Editing an antibody Fv against a GNAT family N-acetyltransferase

The target was a GNAT family N-acetyltransferase, possibly a single domain of it. Its site combined a helical surface with neighbouring strands and loops.

Target sequence: MQDEKIIELTTERQWIAAFPVMNQLRTELSEEHYLSLLHEMRKEGYQLFALFAGETIVSLAGVSLRYNFYNKKHVFVYDLITDADQRSHGYGEKLLQYIHQWGKENGAELVALESGLQRKGAHRFYKEKLDYEITSYSFRKKL

Starting Fv: VH: QITLKESGPTLVKPTQTLTLTCTFSGFSFSTDNALLSWIRQPPGKALEWLALISTGGEEYNNPSLKSRLTVTKDTSKNQVVLTMTNMDPVDTATYYCAREVPYIGTDYWGQGTLVTVSS VL: DIQMTQSPSSLSTSVGDRVTITCRASQGVSNYVAWYQQKPGKAPKLLIYEASKLASGVASRFSGSGSGTDFTFTISSLQPEDVATYFCQQYDKLPSTFGQGTKLEIK

Here is the predicted structure of the unmutated complex.
Amino acid sequence: MQDEKIIELTTERQWIAAFPVMNQLRTELSEEHYLSLLHEMRKEGYQLFALFAGETIVSLAGVSLRYNFYNKKHVFVYDLITDADQRSHGYGEKLLQYIHQWGKENGAELVALESGLQRKGAHRFYKEKLDYEITSYSFRKKL
Amino acid sequence: QITLKESGPTLVKPTQTLTLTCTFSGFSFSTDNALLSWIRQPPGKALEWLALISTGGEEYNNPSLKSRLTVTKDTSKNQVVLTMTNMDPVDTATYYCAREVPYIGTDYWGQGTLVTVSS
Amino acid sequence: DIQMTQSPSSLSTSVGDRVTITCRASQGVSNYVAWYQQKPGKAPKLLIYEASKLASGVASRFSGSGSGTDFTFTISSLQPEDVATYFCQQYDKLPSTFGQGTKLEIK
Repeated sequence: MQDEKIIELTTERQWIAAFPVMNQLRTELSEEHYLSLLHEMRKEGYQLFALFAGETIVSLAGVSLRYNFYNKKHVFVYDLITDADQRSHGYGEKLLQYIHQWGKENGAELVALESGLQRKGAHRFYKEKLDYEITSYSFRKKL
Repeated sequence: QITLKESGPTLVKPTQTLTLTCTFSGFSFSTDNALLSWIRQPPGKALEWLALISTGGEEYNNPSLKSRLTVTKDTSKNQVVLTMTNMDPVDTATYYCAREVPYIGTDYWGQGTLVTVSS
Repeated sequence: DIQMTQSPSSLSTSVGDRVTITCRASQGVSNYVAWYQQKPGKAPKLLIYEASKLASGVASRFSGSGSGTDFTFTISSLQPEDVATYFCQQYDKLPSTFGQGTKLEIK
């Protein structure tokens, strides 16, 4: 049984090591653009958390504390990905539950995320297992 | 039983290009989230980090040497190759390849290979 | 680049003595500092990582402490086999950088 731990990744070495797992979610992103965007996102409060099984990164969650008029202080989950070779071990759930507790400890009133319309398994997971509520549509327009 | 071994020429003339190969075993470059670094040590002097190559094949070079260094990998052979152009006598050093992991740092080193640059 | 300034540059002491070596980073590196032992003609050996964690198979007389910019490496009771050069390294930011080393001898 390997030791499991969750830590925030804060060094360039750690971010570089995390890219193969993040790239499974963000498949069109080059490593260079990933690092460049990560530097910009961190200026706005983005934090990247990793679940380790032993020395191996098995799941990632990229989040930030946000404020707006309708959610007040809340955690937004931008990225949640479990390494394809490590799925069906509950790592995604463990990491997201850690993020829920982390949000509480930081004074957040709720946790929010968006999930693509095609990801019906993920929708059932959030609703049925983790008690998320579906509340709104997300609209985007290219400029 | 993680091992790394450097191979290549031990004597190079000024202006020539150095090519060193690191052959490793006991870990998977692509599945273990490992990074591989090249580090050198001139005789009697401090270690100098040269470069690393990520699981995805992106290289990150010491800015002081960036124009001279290329690092590539061949995962099918468990090899990483360092190429360093325009060698000069000041580049005489023992060259090491080493494994890095995200928060342990550099836990396994090859035995090193001394490269002498002289005419 | 983050400079690692290591002190002293050399040290001569007796078997059984307590040895202390310090390393100062020019910028904060959190706890991402490692300490290495290097014997003549050999590759460096990792002793301490994350400033204070003992690497696998390393004797318990070796220890480390510190965070931010100031780091200390200690040998609680020097043994004859500990004659070597010791290096600190920051691995928080690229490029990774090493201290200039401390040559430890037995008088």

All structures and binding effects described here were computed, and none was measured. Binder residues carry H: or L: for the heavy or light chain, target residues have no prefix, and numbering is sequential along each chain.

In the starting model, target R13 formed a salt bridge with H:E100 and lay against H:L35, H:L52, L:Y91 and L:L94. E31 took hydrogen bonds from H:S54 and H:Y60, while CDR-H3 reached F52 and paired H:R99 with E55. Each trial edited the best design so far, called the template.

Trial 1 changed L to V at position L:94, and predicted affinity turned out lower. The leucine, in CDR-L3, had rested against R13. The shorter valine may have lost that support, but the variant could not be placed reliably on the target.

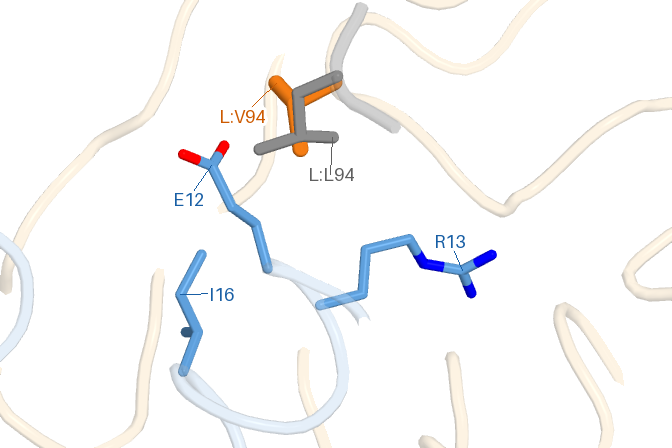
L to V at position L:94 near E12, R13 and I16, with the old side chain gray, the new one orange and target residues blue. Throughout, dashed lines are the polar contacts of just the one model drawn; a bond that most other predictions lack is treated as absent in the text.

Trial 2, K to R at position L:93, left the Fv a weaker binder in prediction. The lysine had only grazed R13, and the variant gave no dependable complex, so the contacts did not explain the loss.

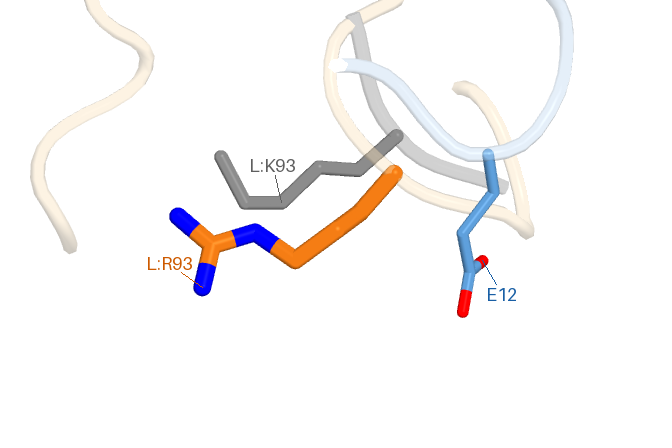
K to R at position L:93, beside target E12.

Trial 3 indicated that if Y were changed to L at position H:103, predicted binding would be greatly improved. The CDR-H3 tyrosine had hydrogen-bonded to K5 and lain against K5, I7 and F52. Leucine gave up K5, kept I7 and F52, and reached E55. Elsewhere, H:I104 left E55 and the H:T31 backbone gained a hydrogen bond to T56. A smaller nonpolar side chain probably let the loops settle better against the strands. This became the template.

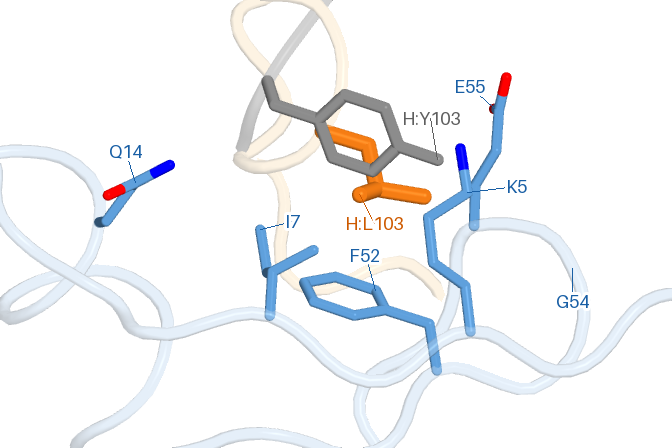
Y to L at position H:103, among target K5, I7, F52 and E55.

Trial 4, D to Y at position H:32, was predicted to leave the Fv less able to bind. Both side chains only brushed E55 and T56 from CDR-H1, and H:L103 lost its contact with E55. The ring apparently added bulk without finding a useful surface.

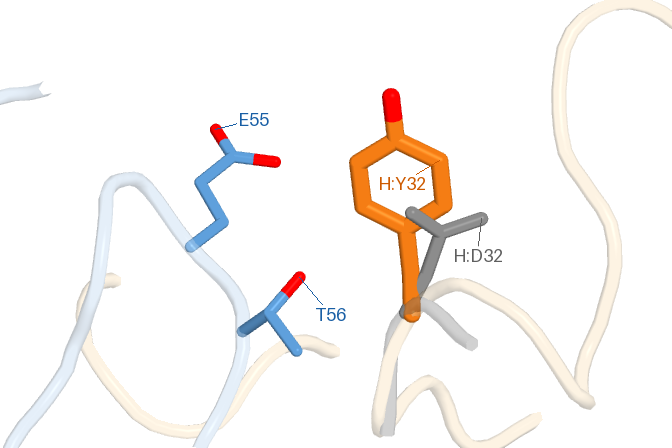
D to Y at position H:32, near target E55 and T56.

Given D to E at position H:107 in trial 5, binding was expected to diminish. Either acid put a negative charge near E55. H:V101 gained contact with E55, the L:L94 backbone bonded to E12, and L:K53 no longer sat near the like-charged K5. However, H:T31 lost its bond to T56 and H:L103 left E55, which may have outweighed those gains.

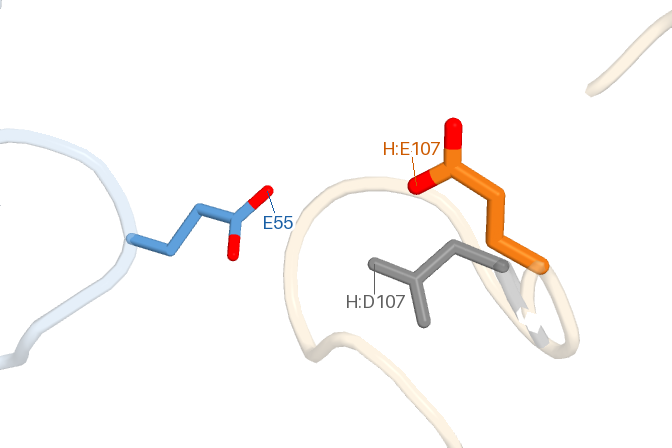
D to E at position H:107, beside target E55.

Trial 6 combined T to S at position H:55 with S to R at position L:96, and computed affinity turned out far lower. The threonine had leaned on P20, while L:S96 had skimmed R13. No reliable complex emerged. Losing a methyl group at P20 or crowding R13 with another positive charge could each have hurt, but the edits were not tested apart.

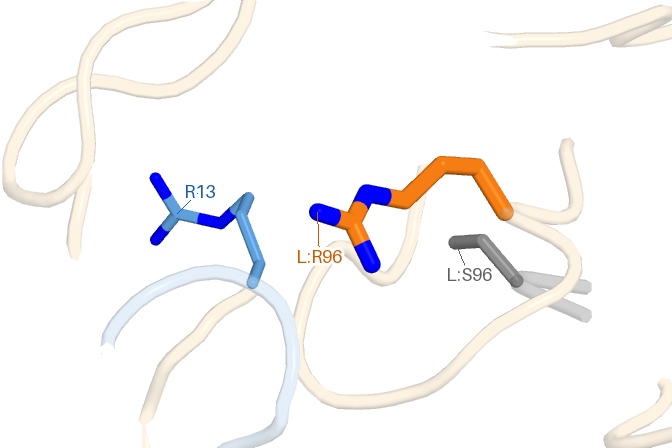
S to R at position L:96, beside target R13.

Trial 7, P to L at position H:102 with L to V at position H:103, left a much weaker predicted binder. The proline had fitted against Q14, A17 and F52, with a backbone hydrogen bond to Q14, and H:L103 had covered I7, F52 and E55. The variant's placement was uncertain. Freeing the backbone while shortening its neighbour may have distorted the CDR-H3 tip, though neither edit could be blamed alone.

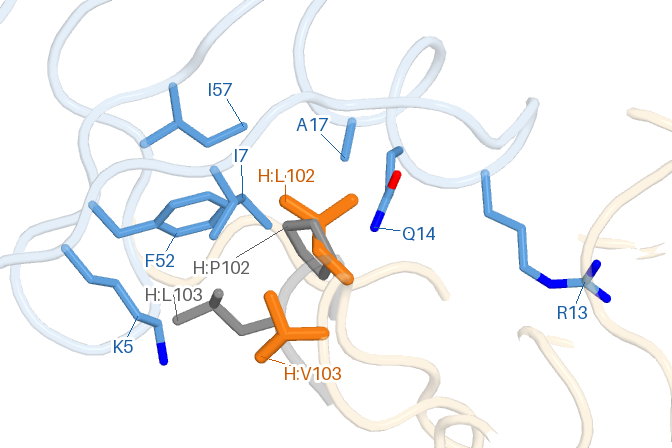
P to L at position H:102 and L to V at position H:103, near target I7, Q14, A17 and F52.

Trial 8 suggested that if S were changed to I at position H:54, modelled binding would be severely compromised. The CDR-H2 serine had hydrogen-bonded to E31. No trustworthy pose was found for isoleucine, which presumably brought nonpolar bulk to a carboxylate better served by a hydroxyl.

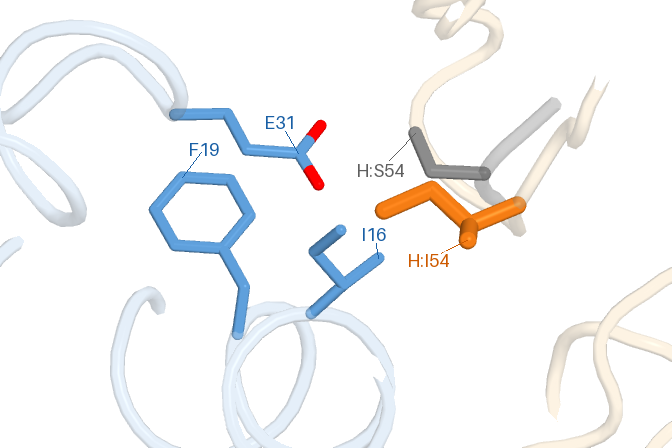
S to I at position H:54, near target I16, F19 and E31.

Trial 9, D to L at position L:92, was predicted to leave the Fv better able to bind. Aspartate had hardly reached T11 and E12, whereas leucine lay against T11 and made a backbone-to-backbone hydrogen bond with E12. L:K93 now met E12, and L:L94 contacted R13 and bonded to E12 through its backbone. L:Y91 lost a backbone bond to R13, and L:K53 was no longer close to K5. Removing a negative charge near E12 plausibly let CDR-L3 draw closer. The edit was carried forward.

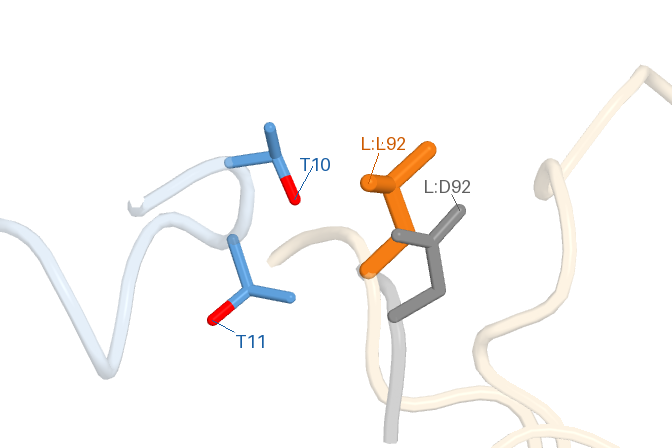
D to L at position L:92, beside target T10 and T11.

Given Y to F at position H:60 in trial 10, weaker binding was expected. Phenylalanine kept the contacts with I16 and L35 and touched E31, but could not hydrogen-bond to it. H:E58 also came close to E31, acid against acid. The hydroxyl therefore seemed to matter even with the ring preserved.

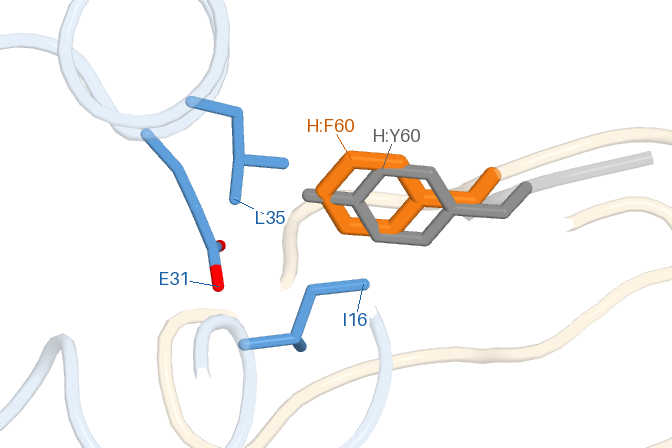
Y to F at position H:60, among target I16, E31 and L35.

Trial 11 paired L to K at position H:35 with P to I at position H:102, and predicted affinity came out far lower. H:L35 had nestled against R13, I16 and A17, while the proline had touched A17 and F52 and bonded to Q14 through its backbone. The complex could not be modelled with confidence. A positive charge beside R13, an altered CDR-H3 shape, or both may have been responsible.

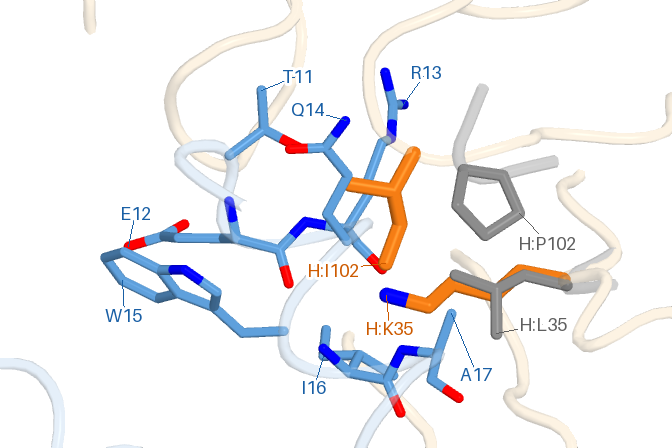
L to K at position H:35 and P to I at position H:102, laid onto the template's pose near target R13, Q14, I16 and A17.

Trial 12, E to Y at position H:58 with K to R at position L:93, left the Fv a stronger binder in prediction. Tyrosine lay against E31 as glutamate had, without the negative charge. Arginine kept the lysine's contact with E12, extended to W15 and H39, and hydrogen-bonded to the T10 backbone, despite approaching the like-charged R42. The same arginine edit had fared worse in trial 2, so it may have depended on the intervening edits, especially L:L92, or the tyrosine may have supplied the gain. Both edits entered the template.

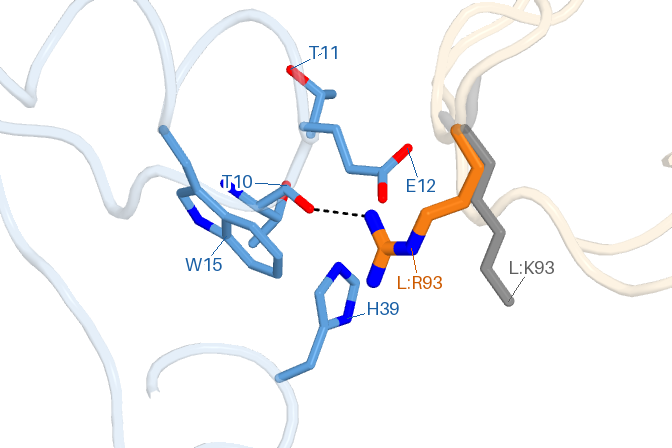
K to R at position L:93, among target T10, E12, W15 and H39.

Trial 13 indicated that if Y were changed to E at position L:91, predicted binding would be about the same. A glancing contact with T11 and R13 gave way to a salt bridge with R13. Since R13 already had H:E100 as a partner, another acid may only have repaid the cost of shedding its water. The template was unchanged.

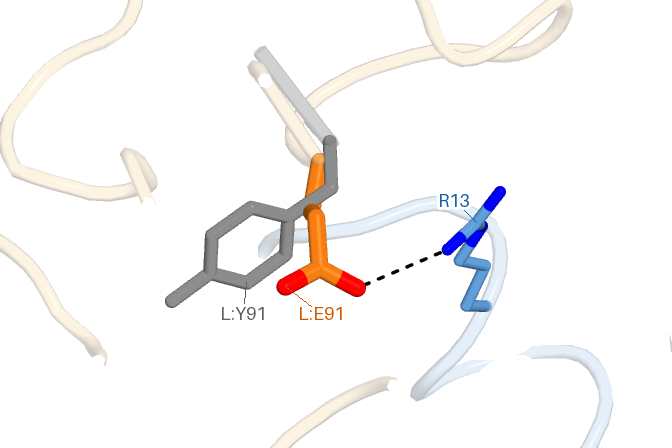
Y to E at position L:91, beside target R13.

Trial 14, G to T at position H:56, was expected to leave the Fv about as able to bind as before. Glycine had made no consistent contact. Threonine met F19 and hydrogen-bonded to E31, and H:L52 reached I16. These additions did not explain the level outcome, and the edit was not kept.

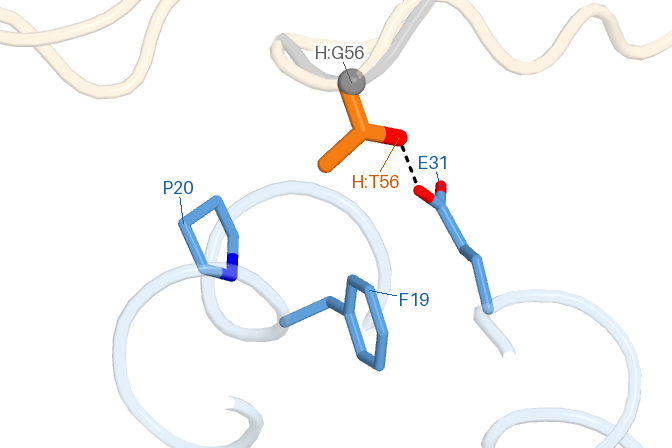
G to T at position H:56, near target F19, P20 and E31.

Given L to K at position L:94 in trial 15, binding was expected to fall sharply. The leucine had rested on R13 with its backbone bonded to E12. The lysine variant found no convincing pose, possibly because its charge repelled R13. Together with the valine result, this suggested that both leucine's shape and its nonpolar character mattered.

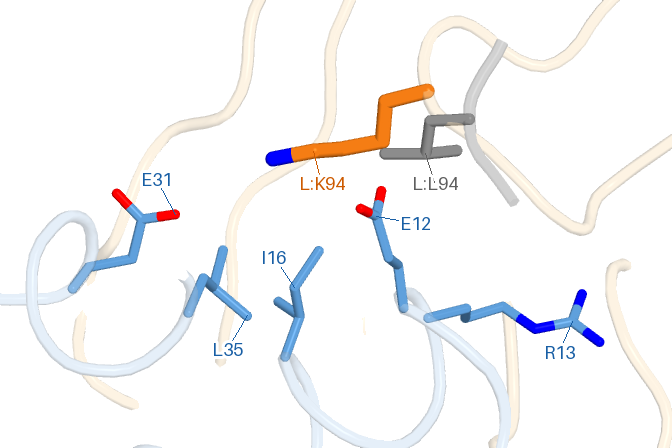
L to K at position L:94, near target E12, R13 and I16.

The best design overall came from trial 12, with a confidently modelled interface and far better predicted binding than the start. It carried Y to L at position H:103, D to L at position L:92, E to Y at position H:58 and K to R at position L:93.

Final Fv: VH: QITLKESGPTLVKPTQTLTLTCTFSGFSFSTDNALLSWIRQPPGKALEWLALISTGGYEYNNPSLKSRLTVTKDTSKNQVVLTMTNMDPVDTATYYCAREVPLIGTDYWGQGTLVTVSS VL: DIQMTQSPSSLSTSVGDRVTITCRASQGVSNYVAWYQQKPGKAPKLLIYEASKLASGVASRFSGSGSGTDFTFTISSLQPEDVATYFCQQYLRLPSTFGQGTKLEIK

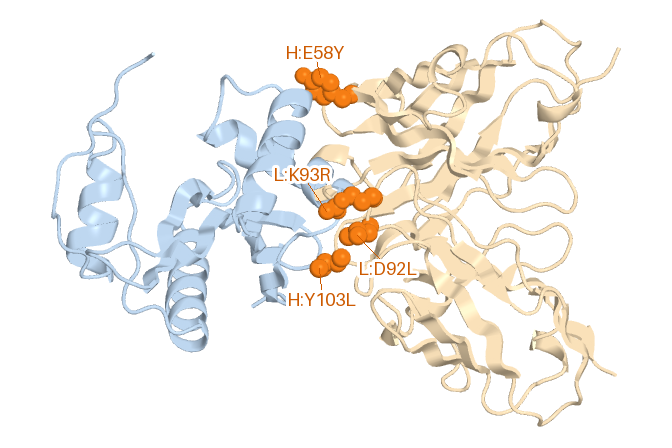
The final complex, with the target pale blue, the binder pale orange and side chains that differ from the start as orange spheres.

Against this target, the predictions favored holding R13 with an acid at H:100 and leucines at H:35 and L:94. E31 was best met by hydroxyls, from a small serine at H:54 and a tyrosine at H:60 whose ring also covered I16 and L35. Near F52 they favored proline at H:102, though it was only replaced in paired edits, and leucine over tyrosine at H:103. Along T10 to E12 they preferred leucine to aspartate at L:92, with backbone hydrogen bonds securing the loop. Arginine at L:93 and tyrosine at H:58 were supported only as a pair on that background.

The predictions argued against new positive charges around R13, removing hydrogen-bond donors from E31, and adding bulk at H:32 or a longer acid at H:107 near E55. Extra polar contacts to R13 and E31, which already had partners, brought no clear predicted benefit.